# Shaping a nanobody against a Branchiostoma CARD domain-containing protein

Target, a CARD domain-containing protein from Branchiostoma (possibly a single domain of it): MAESAELDETVVWSRDCLRRHRVRILDNMNDVTVRQVLDRLAERMSDEERERILCDGQVGVTTNDRIRNLLDTLPTKGQRTIDAFKRALWDCDCRFLVTEIDQIERQRES

Starting nanobody: QLQLVESGGGLVQPGGSLRLSCEASGFTVSDYDMGWYRQAPGKQRELVAYISDRGNTAYADSVKGRFTISRDNAKNTVYLQMNSLRPEDTAIYYCAKITFSDSAPLHIYWGKGTPVTVSS

Folding the sequences together gives this model.
Amino acid sequence: MAESAELDETVVWSRDCLRRHRVRILDNMNDVTVRQVLDRLAERMSDEERERILCDGQVGVTTNDRIRNLLDTLPTKGQRTIDAFKRALWDCDCRFLVTEIDQIERQRES
Amino acid sequence: QLQLVESGGGLVQPGGSLRLSCEASGFTVSDYDMGWYRQAPGKQRELVAYISDRGNTAYADSVKGRFTISRDNAKNTVYLQMNSLRPEDTAIYYCAKITFSDSAPLHIYWGKGTPVTVSS
């Protein structure tokens, strides 16, 4: 029968997608969120990578520095880690951000 | 089967108000994330308002302070109260059911939309 709701297909976030949306991600994460996201990525990042991202032993490190470090690390980790990052953002209350990026990327591909 | 039926759109003067309704069937709105999107002629469809299954709301910067998303679980209906309307709010407004899963991380189910025209 005629369908009254239309399903839209999902979008896979590429390394290029992360680059395109770098500023948007920076503007929408905070210190609590970056730590929660890293906790959810624990099985996909080494302790050394986590320490490099957080830089907790260094003076003057900002939240934006930590987010930049995360965004610089993700492209080196492969697609499954980028997929997990998207899921972690969703679970850490960045759902508007995830949905917004997906909509932009979906329309780019069509 | 899953249905999203939007209503309440129309022609309104700048500064006016409209309340959009989205009546859902085939699922319980409070179990899911829901949103309102809009698409103006020649523009990309954009998310304007969001309500999570836990009731947390978020808005696009362009509508903050003017639009309010809410739901009435007894009527299985989601609302968008639009105040202080501007010509740039002219668009077709779509209700959406938004789901996230491991195998297909983000699915959006759209209604058919309700047109809103803001013009003097």
């Amino acid at each position: 029968m005629a369908e009254s709701a239309e399903l839209d297909e999902t979008v896979v976030w590429s390394r290029d997608c992360l680059r395109r949306h770098r500023v948007r991600i920076l503007d929408n994460m905070n210190d609590v969120t970056v730590r929660q996201v890293l906790d959810r990525l624990a099985e996909r990042m080494s302790d050394e990578e986590r320490e490099r991202i957080l830089c907790d032993g260094q003076v003057g490190v900002t939240t934006n520095d930590r987010i930049r470090n995360l965004l610089d690390t993700l492209p080196t980790k492969g697609q499954r880690t980028i997929d997990a990052f998207k899921r972690a953002l969703w679970d850490c209350d960045c759902r508007f951000l995830v949905t917004e990026i997906d909509q932009i990327e979906r329309q780019r591909e069509s | 089967q899953l249905q999203l039926v939007e209503s309440g759109g129309g022609l309104v003067q700048p500064g006016g108000s409209l309340r959009l309704s989205c009546e859902a069937s085939g699922f319980t709105v409070s179990d899911y994330d829901m949103g309102w999107y809009r698409q103006a002629p020649g523009k990309q469809r954009e998310l304007v308002a969001y309500i999570s299954d836990r009731g947390n709301t978020a808005y696009a910067d362009s509508v903050k302070g003017r639009f309010t998303i809410s739901r009435d679980n007894a009527k299985n209906t989601v609302y968008l109260q639009m105040n202080s309307l501007r010509p740039e709010d002219t668009a077709i407004y779509y209700c959406a059911k938004i789901t996230f899963s491991d195998s297909a991380p983000l699915h959006i189910y759209w209604g058919k939309g309700t047109p809103v025209t803001v013009s003097s």

The site had two parts. A largely helical stretch of the target presented Trp90, Phe96 and Thr99 alongside the positively charged Lys86, Arg87 and Arg95. Its N-terminal segment, around Glu6 to Thr10, lay against the binder's CDR3 and neighboring framework.

All structures were modeled, and the binding effects estimated from them have not been tested by experiment. Numbering is sequential along each chain. Each candidate was compared with its parent, the best design up to that point.

## Candidate 1: F100Y

F100Y, in CDR3, was predicted to be deleterious. The binder's Phe100 had rested against target Lys86, Arg87 and Trp90, whereas the variant could not be placed reliably. The added hydroxyl may have been too polar or too crowded there.

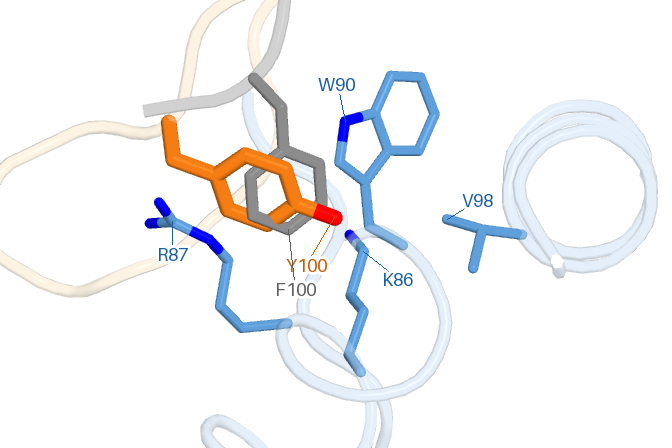
F100Y, with the old side chain in gray, the new one in orange, and target Lys86, Arg87, Trp90 and Val98 in blue. Only one of the repeated predictions is pictured each time, with dashes for its possible hydrogen bonds; the text counts only contacts that most of the models share.

## Candidate 2: S52M/Y59F

The CDR2 pair S52M/Y59F was predicted to be deleterious. Binder Ser52 and Tyr59 had only grazed target Arg95 and Phe96, respectively. With no dependable model of the new complex, these marginal contacts did not explain the result.

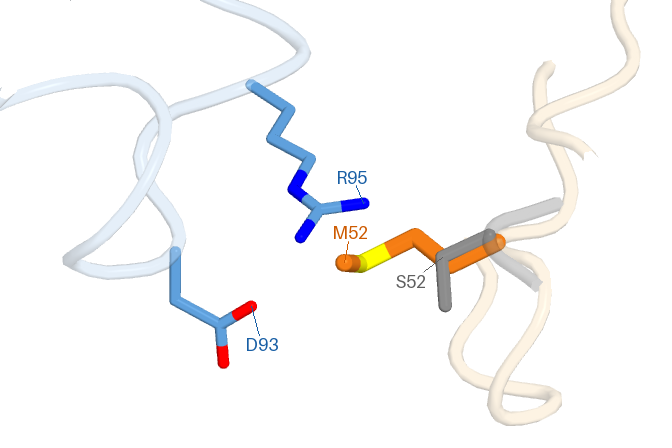
S52M laid onto the parent's pose, near target Asp93 and Arg95.

## Candidate 3: F100G/I108P

F100G/I108P, both in CDR3, was predicted to be strongly deleterious, and its binding arrangement was uncertain. Glycine removed the ring that had covered target Trp90. Proline, which lacks a backbone NH, may have disrupted the backbone hydrogen bond between binder Ile108 and target Asp8. Either swap could have been responsible.

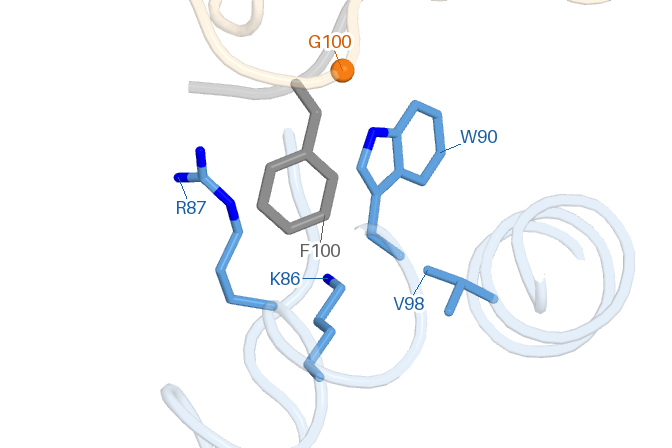
F100G laid onto the parent's pose, with target Lys86, Arg87, Trp90 and Val98.

## Candidate 4: A58W

The prediction for A58W, in CDR2, was strongly deleterious. The methyl group of binder Ala58 had sat against target Phe96. No trustworthy placement emerged with tryptophan, perhaps because its indole needed more room than was available.

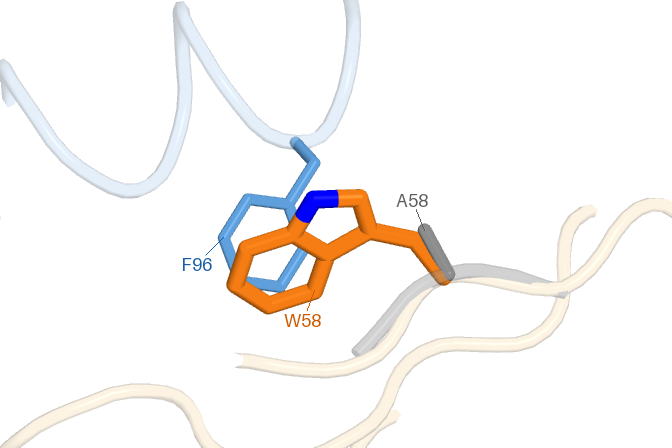
A58W superimposed on the parent's pose, beside target Phe96.

## Candidate 5: F100L/P105A

F100L/P105A, in CDR3, was predicted to be beneficial and became the parent. Binder Leu100 kept the packing against target Arg87 and Trp90, though not Lys86, and added a backbone hydrogen bond to Arg87. Binder Ala105 touched target Thr10, as proline had.

Elsewhere, binder Asn56 gained a hydrogen bond to target Asp93, and the binder's Ala104 backbone gained one to target Lys86. Packing against target Leu7 and the backbone bond to Asp8 were lost. A smaller hydrophobic side chain and a freer backbone may have let the loop resettle, but neither swap was tested alone.

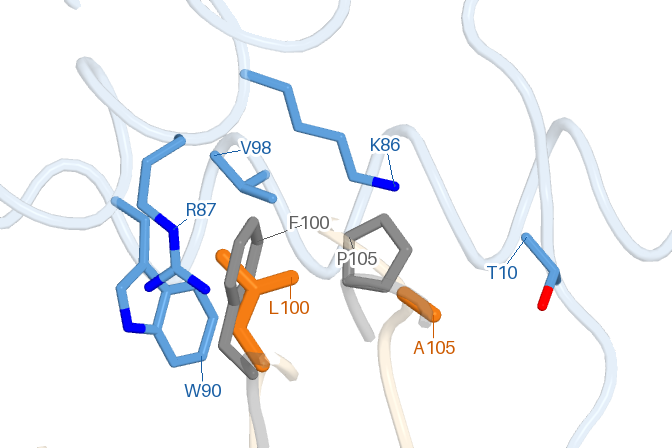
F100L/P105A with target Thr10, Lys86, Arg87, Trp90 and Val98.

## Candidate 6: A58V

A58V was predicted to be strongly deleterious. Alanine had fitted against target Phe96, but the valine variant yielded no reliable complex. Valine adds only two methyl groups, which suggested very little spare room.

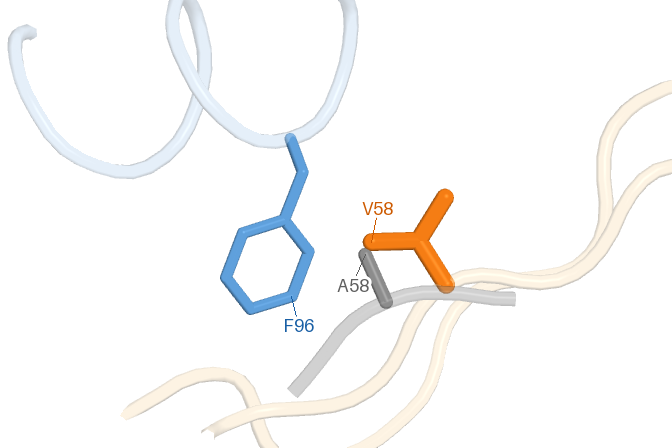
A58V beside target Phe96.

## Candidate 7: R54N/N56S

R54N/N56S, in CDR2, was predicted to be neutral and was not kept. Binder Asn54 removed a positive charge near target Arg95 and just brushed target Asp93. Binder Ser56 preserved the hydrogen bond to Asp93 without asparagine's packing. The effects may have been small or may have canceled.

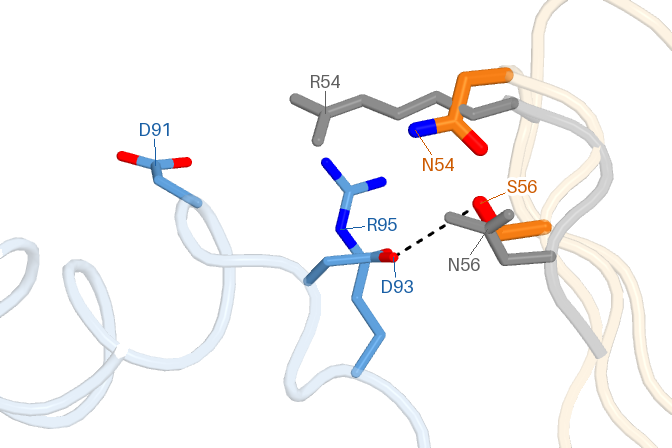
R54N/N56S with target Asp91, Asp93 and Arg95.

## Candidate 8: D102G/I108P

The CDR3 swaps D102G/I108P were predicted to be strongly deleterious, leaving the binder's placement in doubt. In the parent, binder Asp102 had only skimmed target Arg87, and binder Ile108 had skimmed target Glu6, Leu7 and Gln103. A disturbed loop backbone therefore seemed likelier than lost contacts. I108P had now featured in two large setbacks, though never alone.

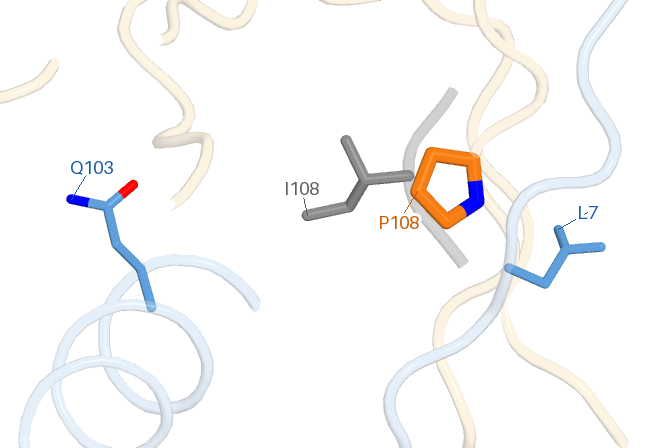
I108P with target Leu7 and Gln103.

## Candidate 9: Y50H

Y50H, in CDR2, was predicted to be beneficial and was carried forward. Tyrosine had contacted target Arg95, Phe96 and Thr99, and histidine retained the first two. Binder Arg54 also gained a hydrogen bond to the backbone of target Asp91. The smaller ring may have let CDR2 seat more comfortably.

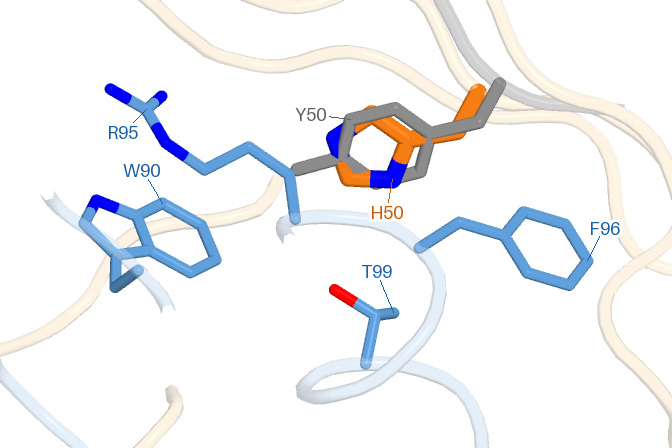
Y50H with target Trp90, Arg95, Phe96 and Thr99.

## Candidate 10: D33S

The CDR1 swap D33S was predicted to be neutral, so the parent stayed. Serine still lay against target Trp90 and replaced the salt bridge to target Arg95 with a hydrogen bond. An uncharged polar group apparently sufficed.

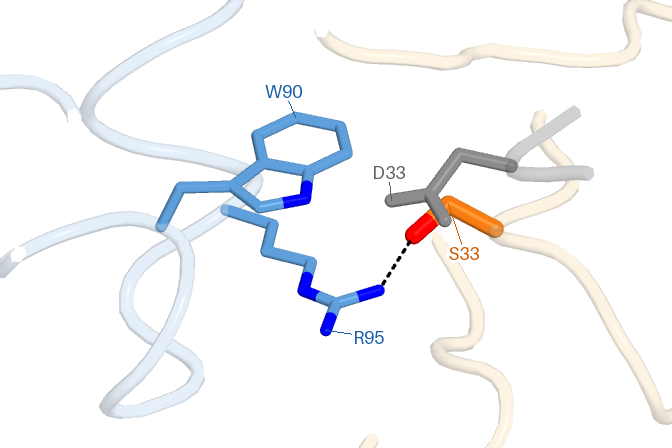
D33S beside target Trp90 and Arg95.

## Candidate 11: N56H

N56H, in CDR2, was predicted to be neutral and was set aside. Like asparagine, histidine both touched target Asp93 and hydrogen-bonded to it, consistent with one donor standing in for another.

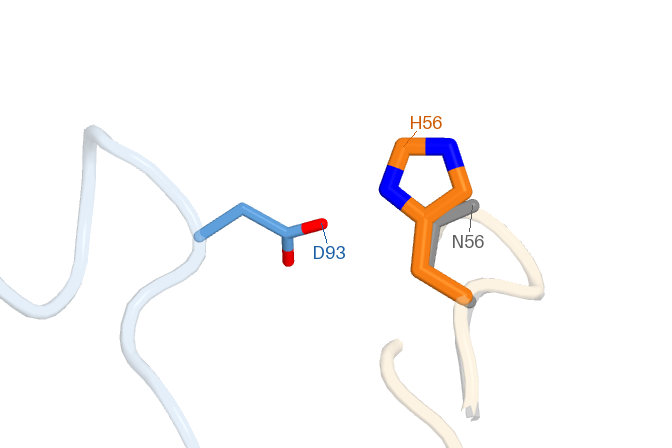
N56H next to target Asp93.

## Candidate 12: A105L

A105L, in CDR3, was predicted to be beneficial and joined the parent. Alanine had scarcely reached target Thr10 and Lys86, while leucine nestled against target Val11 and Val12. Backbone hydrogen bonds formed between binder Leu106 and target Thr10, and between binder Leu2 and target Ala5.

Some contacts disappeared, including that of binder Ile98 with target Thr99. Covering the valines with a nonpolar side chain, together with the new backbone pairing, plausibly outweighed those losses.

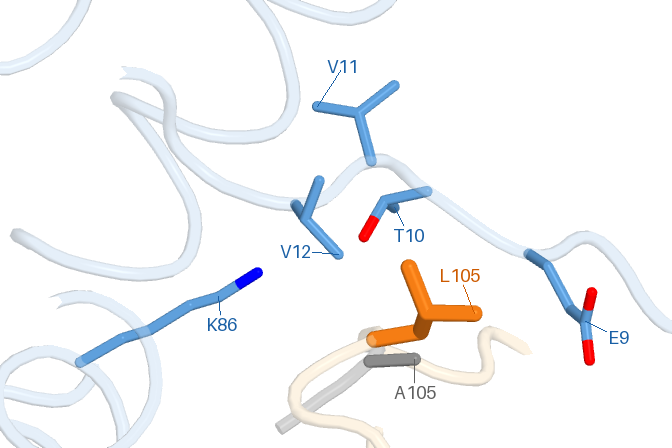
A105L with target Glu9, Thr10, Val11, Val12 and Lys86.

## Candidate 13: D102E

D102E, in CDR3, was predicted to be neutral and was not adopted. In this parent, binder Asp102 formed a salt bridge with target Arg87, which the longer glutamate hardly touched. That bridge seemed to contribute little.

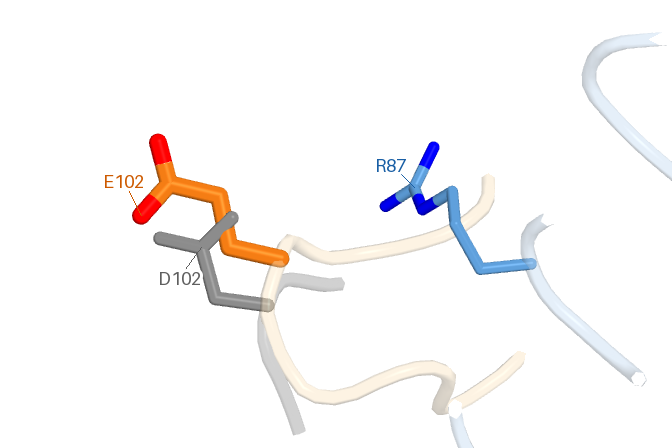
D102E near target Arg87.

## Candidate 14: D33H

The prediction for D33H was neutral, leaving the parent unchanged. Histidine kept the packing against target Trp90 and Arg95 but gave up the salt bridge, and some contacts elsewhere lapsed. As with serine, the negative charge appeared dispensable.

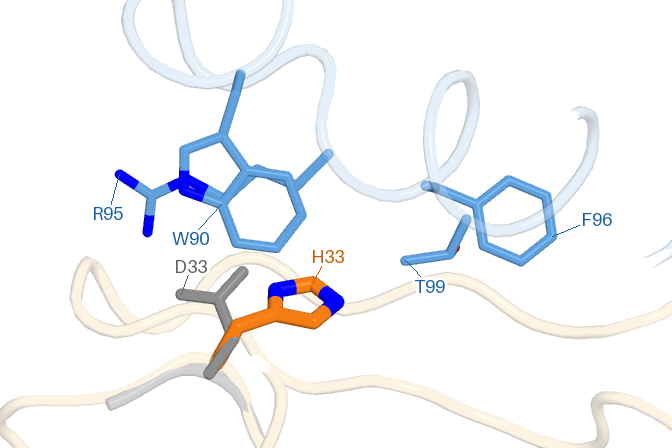
D33H with target Trp90, Arg95, Phe96 and Thr99.

## Candidate 15: D53Q

D53Q, in CDR2, was predicted to be neutral and was not retained. A salt bridge with target Arg95 gave way to a glancing contact. Binder Asp33 also paired with that arginine, so the two acids may have been partly redundant.

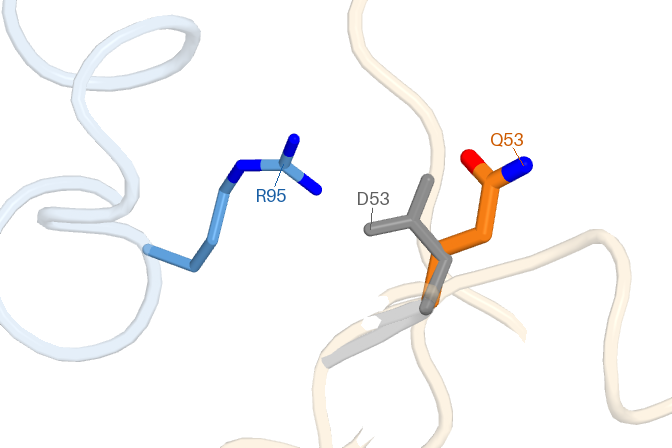
D53Q beside target Arg95.

## Candidate 16: A58I

A58I was predicted to be deleterious. Isoleucine still met target Phe96, but binder Asn56 lost its packing against target Asp93. The extra bulk may have nudged CDR2 out of place.

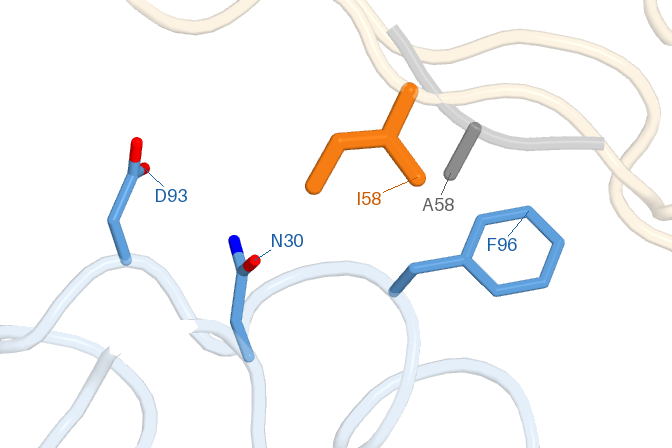
A58I with target Asn30, Asp93 and Phe96.

## Candidate 17: A58L/H107F

A58L/H107F, spanning CDR2 and CDR3, was predicted to be strongly deleterious. Binder Leu58 stayed against target Phe96. Binder His107 had contacted target Leu7 and hydrogen-bonded to Glu9, but phenylalanine, whose ring cannot make that bond, only grazed the strand. Packing against target Thr10 and Val11 also diminished. Given the other results at position 58, H107F could not be singled out.

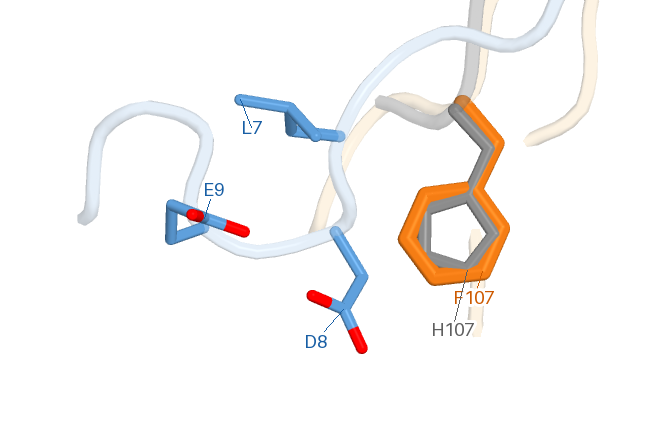
H107F with target Leu7, Asp8 and Glu9.

## Candidate 18: S52A/Y109N

S52A/Y109N, in CDR2 and CDR3, was predicted to be neutral and was not kept. Binder Ala52 lost serine's hydrogen bond to target Asp93, while binder Arg54 gained a possibly compensating salt bridge there. Binder Asn109 lay against target Leu7, as tyrosine had.

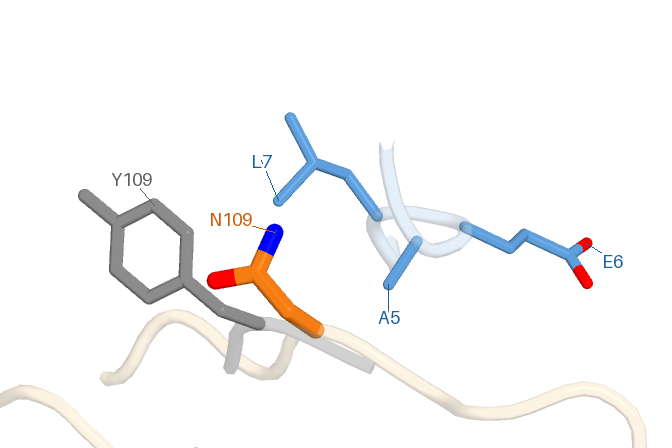
Y109N with target Ala5, Glu6 and Leu7.

## The resulting design

The best design was candidate 12, which carried Y50H/F100L/P105L relative to the start. It was predicted to be far better than the starting nanobody, with moderate confidence in its modeled interface.

Final sequence: QLQLVESGGGLVQPGGSLRLSCEASGFTVSDYDMGWYRQAPGKQRELVAHISDRGNTAYADSVKGRFTISRDNAKNTVYLQMNSLRPEDTAIYYCAKITLSDSALLHIYWGKGTPVTVSS

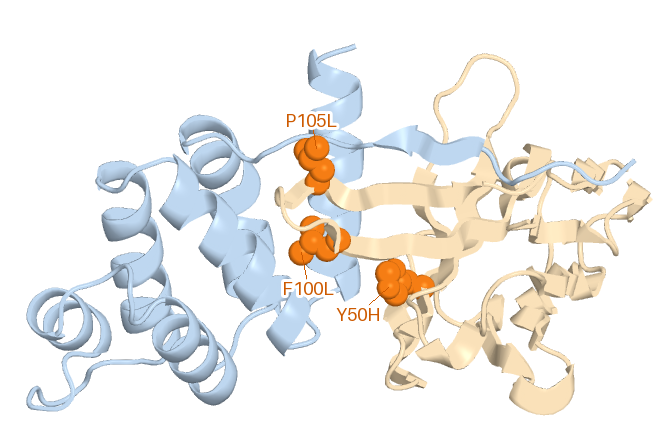
The final complex, with the target in pale blue, the binder in pale orange and the changed side chains as orange spheres.

## What this target wants from a binder

The predictions favored aliphatic side chains in CDR3: Leu100 against target Arg87 and Trp90, and Leu105 against target Val11 and Val12. Binder Leu106, Ile108 and Trp110 paired their backbones with target Thr10, Asp8 and Glu6. Around target Phe96, compact binder residues were preferred, with histidine over tyrosine at 50 and alanine at 58.

Binder positions 33, 53, 56 and 102 accepted other polar residues, and none of the tested salt bridges appeared essential on its own. The predictions argued against enlarging Ala58 or placing tyrosine at 100. Less certainly, because these came only in pairs, they disfavored glycine at 100 or 102, proline at 108, phenylalanine at 107, and S52M/Y59F.